Design review of antibody Fv variants against a Chryseobacterium protein

The target is a cyclic nucleotide-binding domain-containing protein from Chryseobacterium, possibly a single domain of it: MISETYLRSYGAIEKNYKKASLIFSVGSLQENYYQIIEGIVKLSFSGLDERDKTFKLLRKGECISLYSIFVEMPLLHNALTITDCSIMIMSKKCFFKMIM

The starting Fv, with each chain numbered sequentially: VH: QVQLVQSGAEVKKPGASVKVSCKASGYNITYYPINWMRQAPGQGLEWMGWIVKYVDYITYADKFQGRVTFTLDTSISTAYMELSRLRSDDTAVYYCARGLDFQGHIFAYWGQGTLVTVSS VL: DVVMTQSPLSLPVTLGQPASISCRSSQSLRLKFIPGPLHWYLQKPGQSPQLLIYLVSNRYSGVPDRFSGSGSGTDFTLKISRVEAEDVGVYYCMQVMKLPSTFGQGTKLEIK

Modelled complex:
């Protein structure tokens, strides 16, 4: 968990999402760092095969798909809000400048 | 649970191709990266690349670019690695591996390995 | 490519004694606020590698607590507090900061 003040100092912005909003969809290139400030986010597959589907719940302070940003891979799941959410968003370039 | 079972050992001559299979069970191979590594006799491990079928995304390590091909047959839950124009220094045990959840390069699940011997 | 250098390459240890394995990277794996992407694997004789430690210090499920990892920057250490017979094999560190992912050359742990 990275402090909100520190994220903002490197150009992060806070975005509000209503319940049941799509933050990103499967197949998108990961171009942003995401940190949950408030609310609950679900990671899901696009409804193809539910038997092997992994559902993950993310909450306040957790990052969405943090280490996959290093390997330049398309996102393998949707990120969907379960509640109203506030999420800190930072460009990939700013994130690397901040964390390296 | 998650299990990766590879095809048996192969003996090949220089210039030939080999295709190693990796059958997955306990999860749907469509949604997770499959990584390929190799280990020459008495040597360390070397990453060859990965494939993710769900988004049709493949990365080959530069060293193998042009000689290696990754494919999947989701109907039988099987990944394949084909290496062409074999040389004696391609003699190695070849492994498939799946990452821990969505972390593609933390290799939590490994196949048992497939020895490929290239000799004249 | 990031070169991973392990020491020692051969590590004879008496049963019940501690063991320590060093891993050094040619480039810094330091990240602020989060662990560097540095992992440890064990390859027991005749077996495929198995995950031990991920993200520097996290034990994978089922790994005994006698295994611990530490380090930052270019220097990382795997420790075994009390070596058991089942710990015999070759230990590898691996980095995932920059593709291609690269492994150390391995440290062979043996019971003397």
């Amino acid at each position: 968990m990275i402090s909100e003040t520190y994220l903002r100092s490197y150009g992060a912005i806070e975005k509000n999402y209503k319940k049941a909003s799509l933050i990103f969809s499967v197949g998108s290139l990961q171009e942003n760092y995401y940190q949950i400030i408030e609310g609950i986010v679900k990671l899901s597959f696009s409804g193809l095969d539910e038997r092997d589907k992994t559902f993950k719940l993310l909450r306040k302070g957790e990052c969405i798909s943090l280490y996959s940003i290093f390997v330049e891979m398309p996102l393998l799941h949707n990120a969907l809000t379960i509640t109203d959410c506030s999420i800190m968003i930072m460009s990939k370039k700013c994130f690397f400048k901040m964390i390296m | 649970q998650v299990q990766l079972v590879q095809s048996g050992a192969e003996v090949k001559k220089p210039g030939a191709s080999v295709k190693v299979s990796c059958k997955a069970s306990g999860y749907n191979i469509t949604y997770y990266p499959i990584n390929w590594m190799r280990q020459a006799p008495g040597q360390g491990l070397e990453w060859m690349g990965w494939i993710v079928k769900y988004v049709d995304y493949i990365t080959y390590a530069d060293k193998f670019q042009g000689r290696v091909t990754f494919t999947l047959d989701t109907s039988i839950s099987t990944a394949y690695m084909e290496l062409s124009r074999l040389r004696s220094d391609d003699t190695a045990v070849y492994y498939c591996a799946r990452g821990l959840d969505f972390q593609g390069h933390i290799f939590a699940y490994w196949g048992q390995g497939t020895l490929v011997t290239v000799s004249s | 490519d990031v070169v991973m250098t392990q020491s020692p390459l051969s590590l004879p240890v008496t049963l019940g004694q501690p063991a320590s394995i060093s891993c050094r990277s040619s480039q810094s794996l330091r990240l602020k606020f989060i662990p560097g992407p540095l992992h440890w694997y064990l390859q027991k004789p005749g077996q495929s590698p198995q995950l031990l430690i991920y993200l520097v210090s996290n034990r994978y499920s089922g790994v005994p607590d006698r295994f611990s990892g530490s380090g930052s920057g270019t220097d990382f250490t795997l420790k075994i507090s009390r070596v058991e017979a089942e710990d015999v094999g070759v230990y590898y560190c691996m980095q995932v900061m920059k593709l291609p992912s690269t492994f150390g050359q391995g440290t062979k742990l043996e019971i003397k």

All structures and effects described here are computed predictions, and none has been confirmed by experiment.

If light K32→Y is engineered into CDR-L1, the target is predicted to find the binder a far looser partner. The lysine rests against target I99, and their backbones share a hydrogen bond. With tyrosine the binder cannot be placed reliably, so no particular contact can be blamed. The starting design remains the incumbent.

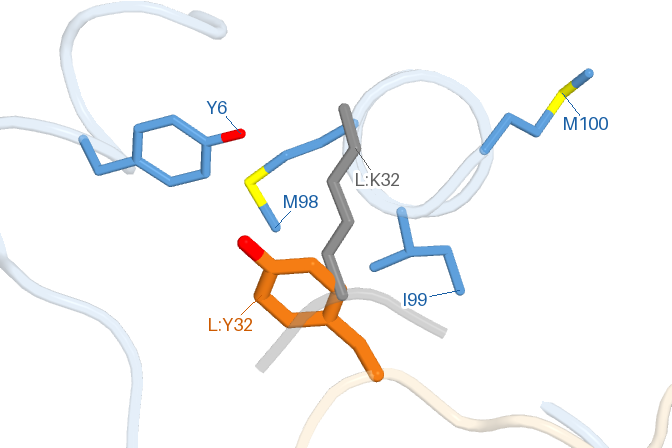
Light K32→Y, with the old side chain in gray, the new one in orange, and target Y6, M98, I99 and M100 in blue. The close-ups each come from a single predicted structure, whose polar contacts are dashed; the description keeps to bonds found in a majority of the models.

In this model, heavy Y31→S with light F33→I appears to leave the binder worse at binding. In CDR-H1, serine still touches target F45. In CDR-L1, isoleucine keeps target I2 and Y6 and adds M98 and I99, while neighboring light I34 loses target I99. Giving up either aromatic ring could be the cost, and neither mutation is kept.

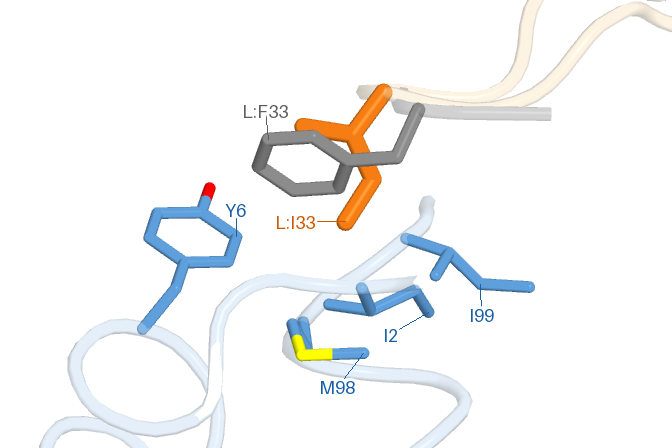
Light F33→I beside target I2, Y6, M98 and I99.

With heavy Y27→N in place, the binder is expected to bind about as before. Neither residue at this CDR-H1 position holds a consistent contact. Elsewhere, heavy Y54 loses its hydrogen bond to the target S46 backbone, heavy V55 leaves target L76 and light M97 leaves target F70, apparently at little cost. The incumbent stays.

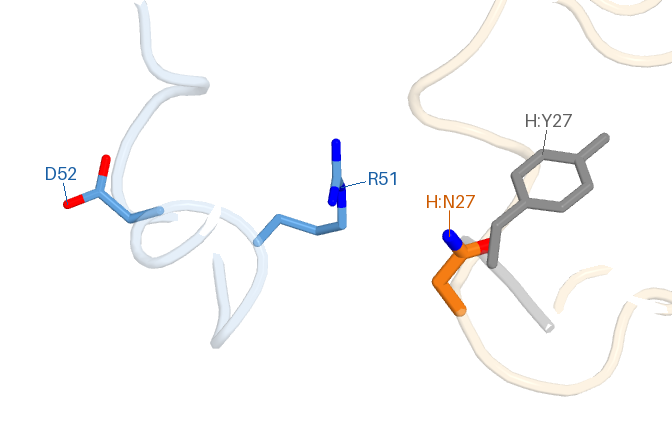
Heavy Y27→N with target R51 and D52.

Light I34→Y with light P35→F weakens predicted binding. In the incumbent's CDR-L1, the isoleucine sits against target L66, Y67 and I99, and the proline backbone hydrogen-bonds to target Y67. Aromatic rings may crowd this patch, or the loop may need proline's rigidity, but the variant's placement is too uncertain to tell. Both are dropped.

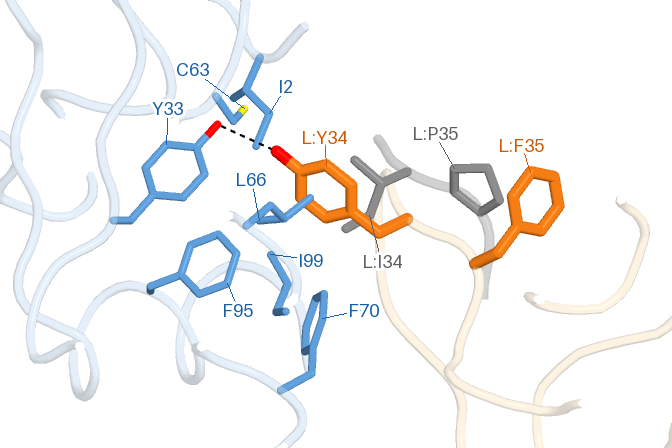
Light I34→Y and P35→F among target residues including L66, F70, F95 and I99.

The computed verdict on heavy Y31→I with light L31→H is greatly reduced binding. The original residues meet target F45 and the target F70, I99 and M100 cluster, respectively, and the variant yields no dependable complex. Polar histidine plausibly suits that greasy cluster poorly, though the heavy mutation may contribute. Neither is retained.

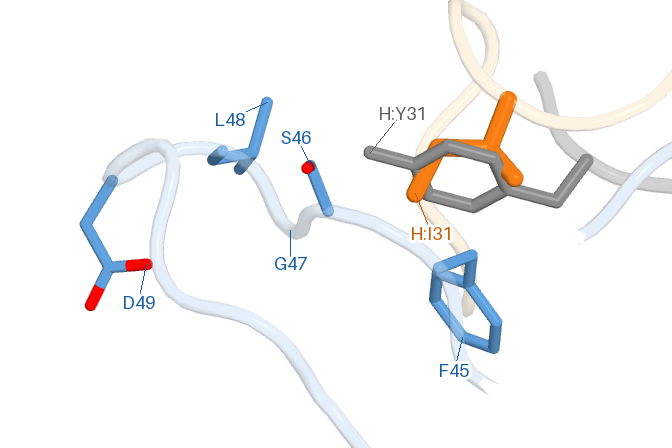
Heavy Y31→I beside the target stretch from F45 to D49.

On a quick pass, light K32→I seems to hurt predicted binding badly. As with tyrosine, a defined contact with target I99 gives way to an uncertain placement. Both replacements could in principle make the backbone hydrogen bond, so a bulky hydrophobic side chain may instead disturb how CDR-L1 sits. The lysine stays.

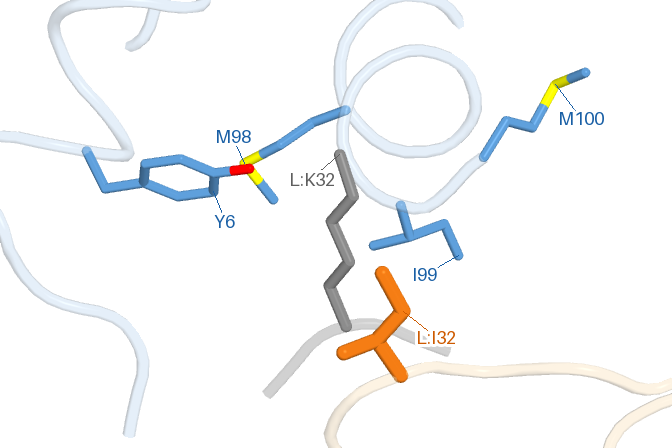
Light K32→I with target Y6, M98, I99 and M100.

If heavy Y57→S and heavy G104→P are introduced, the target is predicted to find a far tighter partner. In CDR-H2, serine keeps target P74 but gives up M73 and a hydrogen bond to the E72 backbone. In CDR-H3, proline reaches target L76 where glycine has no lasting contact, and heavy D101 gains target T54 and a backbone hydrogen bond to target H77. Proline may stiffen the loop in a useful shape, although the mutations are not tested separately. This variant becomes the incumbent.

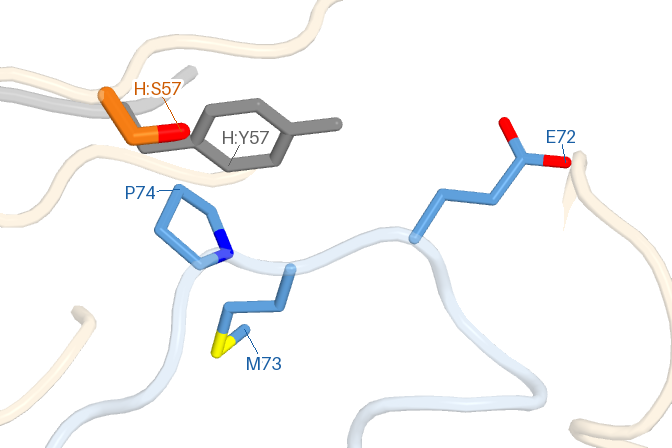
Heavy Y57→S beside target E72, M73 and P74.

In this model, heavy Y32→G with heavy S57→L appears to make binding worse. The CDR-H1 tyrosine lies against target F45, whereas glycine only grazes target L76. Leucine meets target P74 just as serine does. Heavy D101 and F102 pick up target F45, and heavy Y31 hydrogen-bonds to target D52, but heavy V52 loses target L76 and light I34 loses target I99. The lost packing may outweigh the gains, and the pair is set aside.

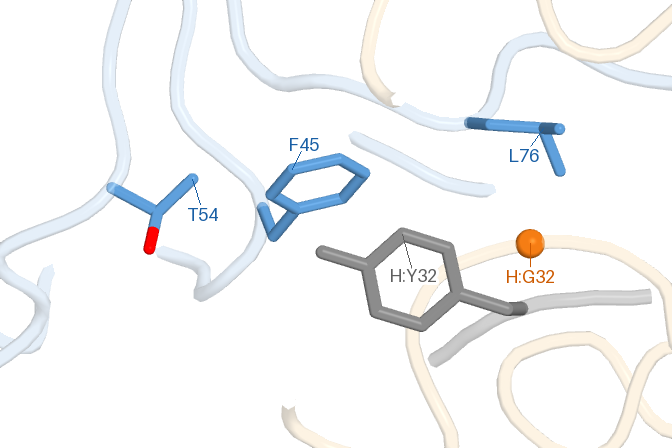
Heavy Y32→G with target F45, T54 and L76.

Once heavy Y54→K and light S101→F are made, the binder is expected to bind more tightly. The CDR-H2 lysine keeps target V26 but loses tyrosine's packing on target F45 and its hydrogen bond to that backbone. In CDR-L3, phenylalanine reaches target V71, which serine does not engage. That nonpolar contact is a plausible source of the gain, but the result belongs to the pair, and both join the incumbent.

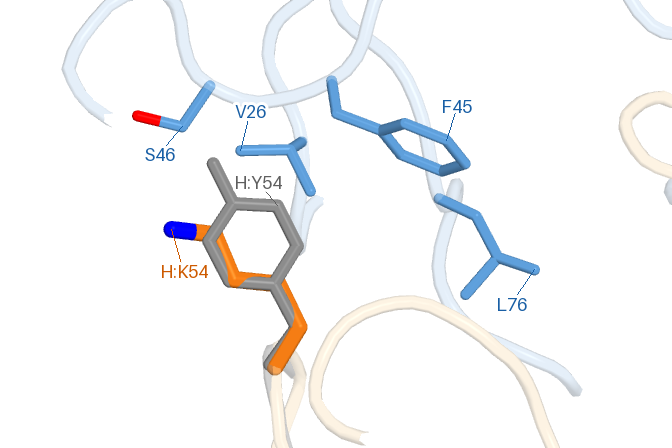
Heavy Y54→K with target V26, F45, S46 and L76.

Heavy H105→G with light V96→G has little effect on predicted binding. The CDR-H3 position has no stable contact either way, and the CDR-L3 position only brushes target V71. Heavy D101 loses target T54 and H77, heavy F102 trades target L43 for F45 and L76, and heavy P104 gains target Y67. These shifts may cancel, and the incumbent stands.

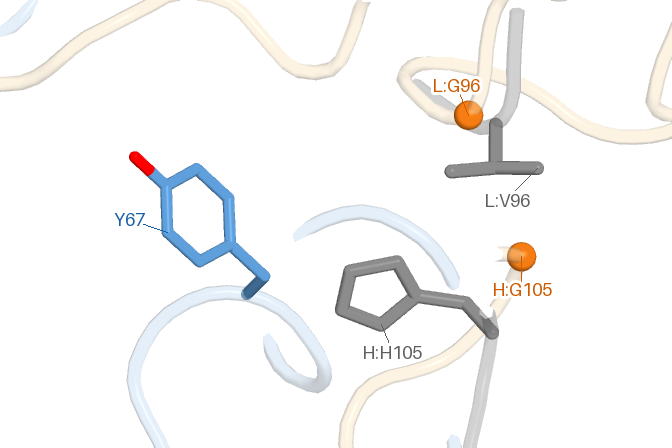
Heavy H105→G and light V96→G with target Y67.

The computed verdict on heavy K54→N with heavy I58→T is essentially unchanged binding. Asparagine only skims target V26 and L76 where lysine rests on V26, and heavy position 58 stays off the target. Heavy W50 also loses target V71. The lysine's contact therefore looks dispensable, but neither mutation is carried forward.

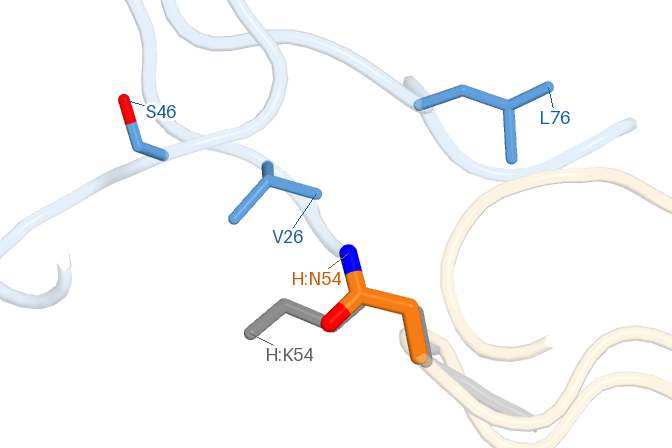
Heavy K54→N with target V26, S46 and L76.

At a glance, light K32→D with light L99→F seems to hurt modelled binding. Aspartate preserves the packing and backbone hydrogen bond with target I99, suggesting that this position accepts charged residues more readily than hydrophobic ones. In CDR-L3, phenylalanine firms up a marginal contact with target V71, yet heavy P33 loses target M73 and light I34 loses target Y67 and I99. Either charge reversal or added bulk could be responsible, and both are left out.

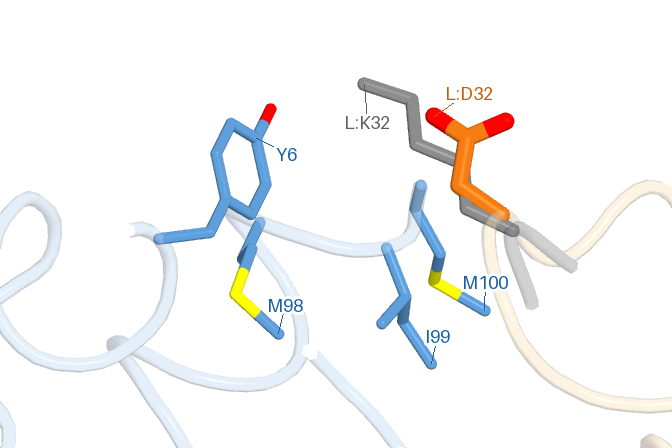
Light K32→D with target Y6, M98, I99 and M100.

If heavy V52→P and heavy K54→N are built in, the target is predicted to find a far looser partner. The mutated positions let go of target L76 and V26, respectively, and heavy V55 comes away from target G27, P74 and L76. Since the same asparagine is tolerated alongside heavy I58→T, proline is the likelier cause, perhaps by distorting the CDR-H2 backbone. The incumbent is unchanged.

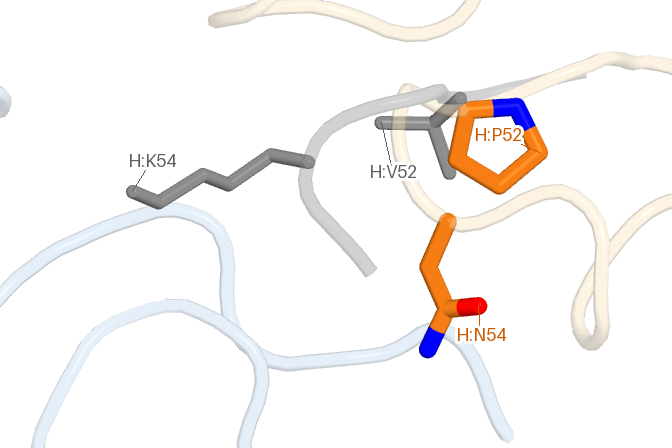
Heavy V52→P and K54→N, with the old binder laid onto the new pose and no target residue near enough to draw.

In this model, heavy F102→Y with heavy P104→F appears to leave binding no better or worse. Tyrosine keeps target L43, F55 and K56, loses T54 and H77, and hydrogen-bonds to the S65 backbone. The new phenylalanine retains target L76 and adds H77, while heavy D101 loses target T54 and H77. CDR-H3 seems able to cover this surface with different rings. Neither mutation is adopted.

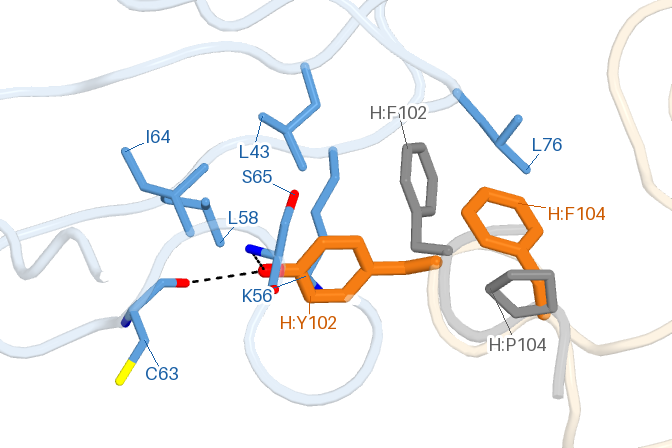
Heavy F102→Y and P104→F among target residues including L43, K56, S65 and L76.

With heavy V55→L and light M97→Y installed, the binder is expected to bind much more loosely. Leucine keeps target G27 and P74 but trades L76 for V26, which heavy K54 loses. In CDR-L3, tyrosine meets target F70 where methionine meets M100, and light I34 loses target Y67 and I99. Either larger side chain may displace its neighbors, and both are discarded.

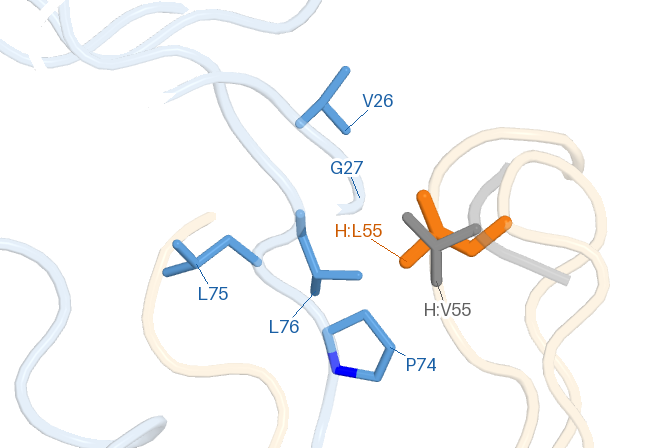
Heavy V55→L with target V26, G27, P74, L75 and L76.

Light R30→L with light F33→L leaves predicted binding about the same. The arginine's faint touch on target I99 disappears, while leucine at light position 33 keeps target I2 and Y6, so a ring seems unnecessary there. Light I34 again loses target Y67 and I99, which suggests that this loss alone does not explain the earlier declines. The incumbent stays.

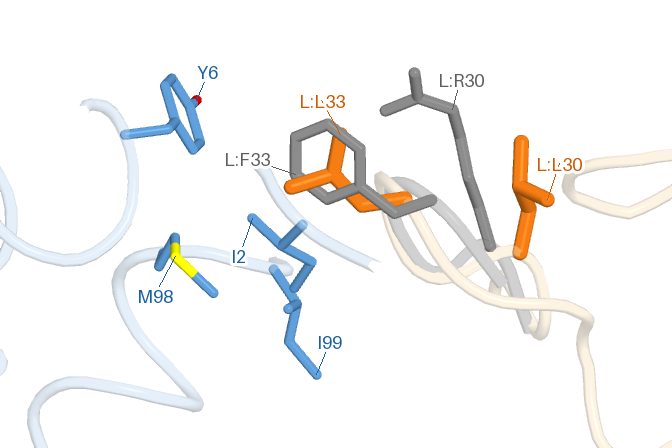
Light R30→L and F33→L with target I2, Y6, M98 and I99.

The computed verdict on heavy D56→N is practically unchanged binding. Neither side chain at this CDR-H2 position engages the target, so removing the charge probably matters little to the interface. The aspartate is retained.

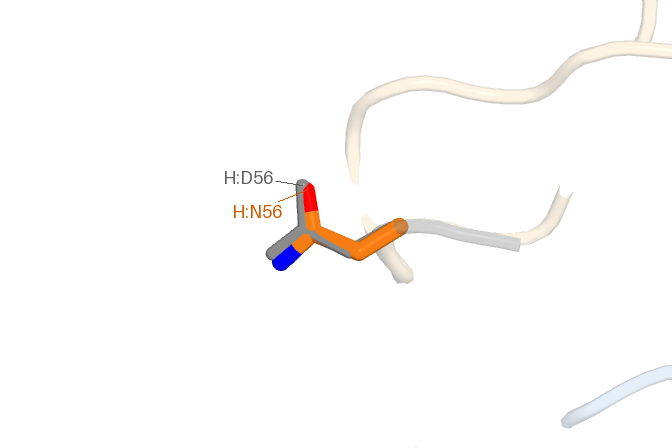
Heavy D56→N, with no target residue near enough to draw.

On a quick pass, heavy H105→F seems to help predicted binding. Histidine makes no persistent contact, whereas phenylalanine settles against target V71 and M73. As the only mutation it earns the credit, probably because a nonpolar ring suits these hydrophobic side chains. That also fits the neutral variant with glycine here, which has no contact to lose. The mutation is kept.

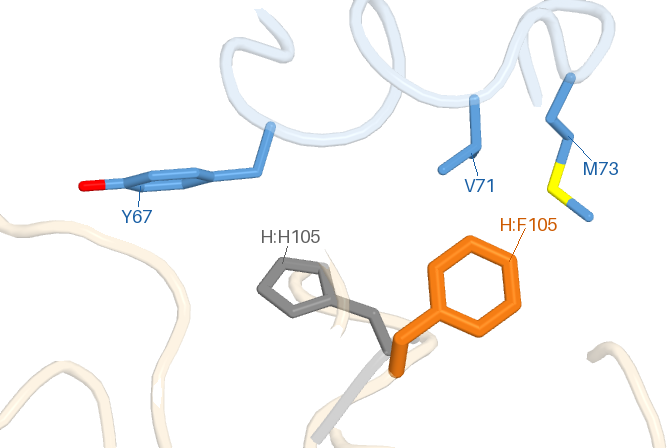
Heavy H105→F with target Y67, V71 and M73.

The best design overall carries heavy Y54→K, Y57→S, G104→P and H105→F with light S101→F. Its interface is modelled with confidence, and it is predicted to bind far better than the start: VH: QVQLVQSGAEVKKPGASVKVSCKASGYNITYYPINWMRQAPGQGLEWMGWIVKKVDSITYADKFQGRVTFTLDTSISTAYMELSRLRSDDTAVYYCARGLDFQPFIFAYWGQGTLVTVSS VL: DVVMTQSPLSLPVTLGQPASISCRSSQSLRLKFIPGPLHWYLQKPGQSPQLLIYLVSNRYSGVPDRFSGSGSGTDFTLKISRVEAEDVGVYYCMQVMKLPFTFGQGTKLEIK

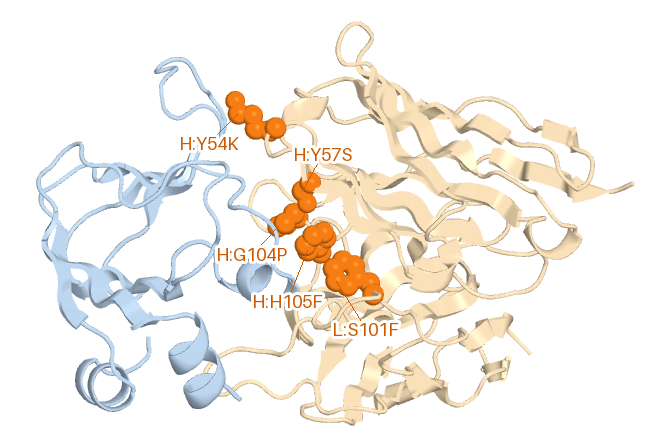
The final complex, with the target in pale blue, the binder in pale orange and side chains that differ from the start as orange spheres.

The predictions favor nonpolar cover for the target stretch from V71 to L76. Aromatic residues at heavy 50, heavy 105 and light 101 meet target V71, while compact heavy P33, V52, V55 and P104 surround target L76. Heavy Y31 and Y32 lie on target F45, and an aromatic at heavy 102 covers target L43, F55 and K56. Serine is favored at heavy 57, on paired evidence only, and heavy 54 and 104 allow some variety.

On the light chain, the predictions favor hydrophobic residues at 31, 33 and 34 against target I2, Y6, L66, Y67, F70 and I99, with lysine at light 32 and proline at light 35 retained at the backbone hydrogen bonds. They argue most directly against bulky hydrophobic residues at light 32. Paired variants also counsel against proline at heavy 52, histidine at light 31, removing the rings at heavy 31 and 32, and adding bulk at heavy 55 or light 34, 35 and 97.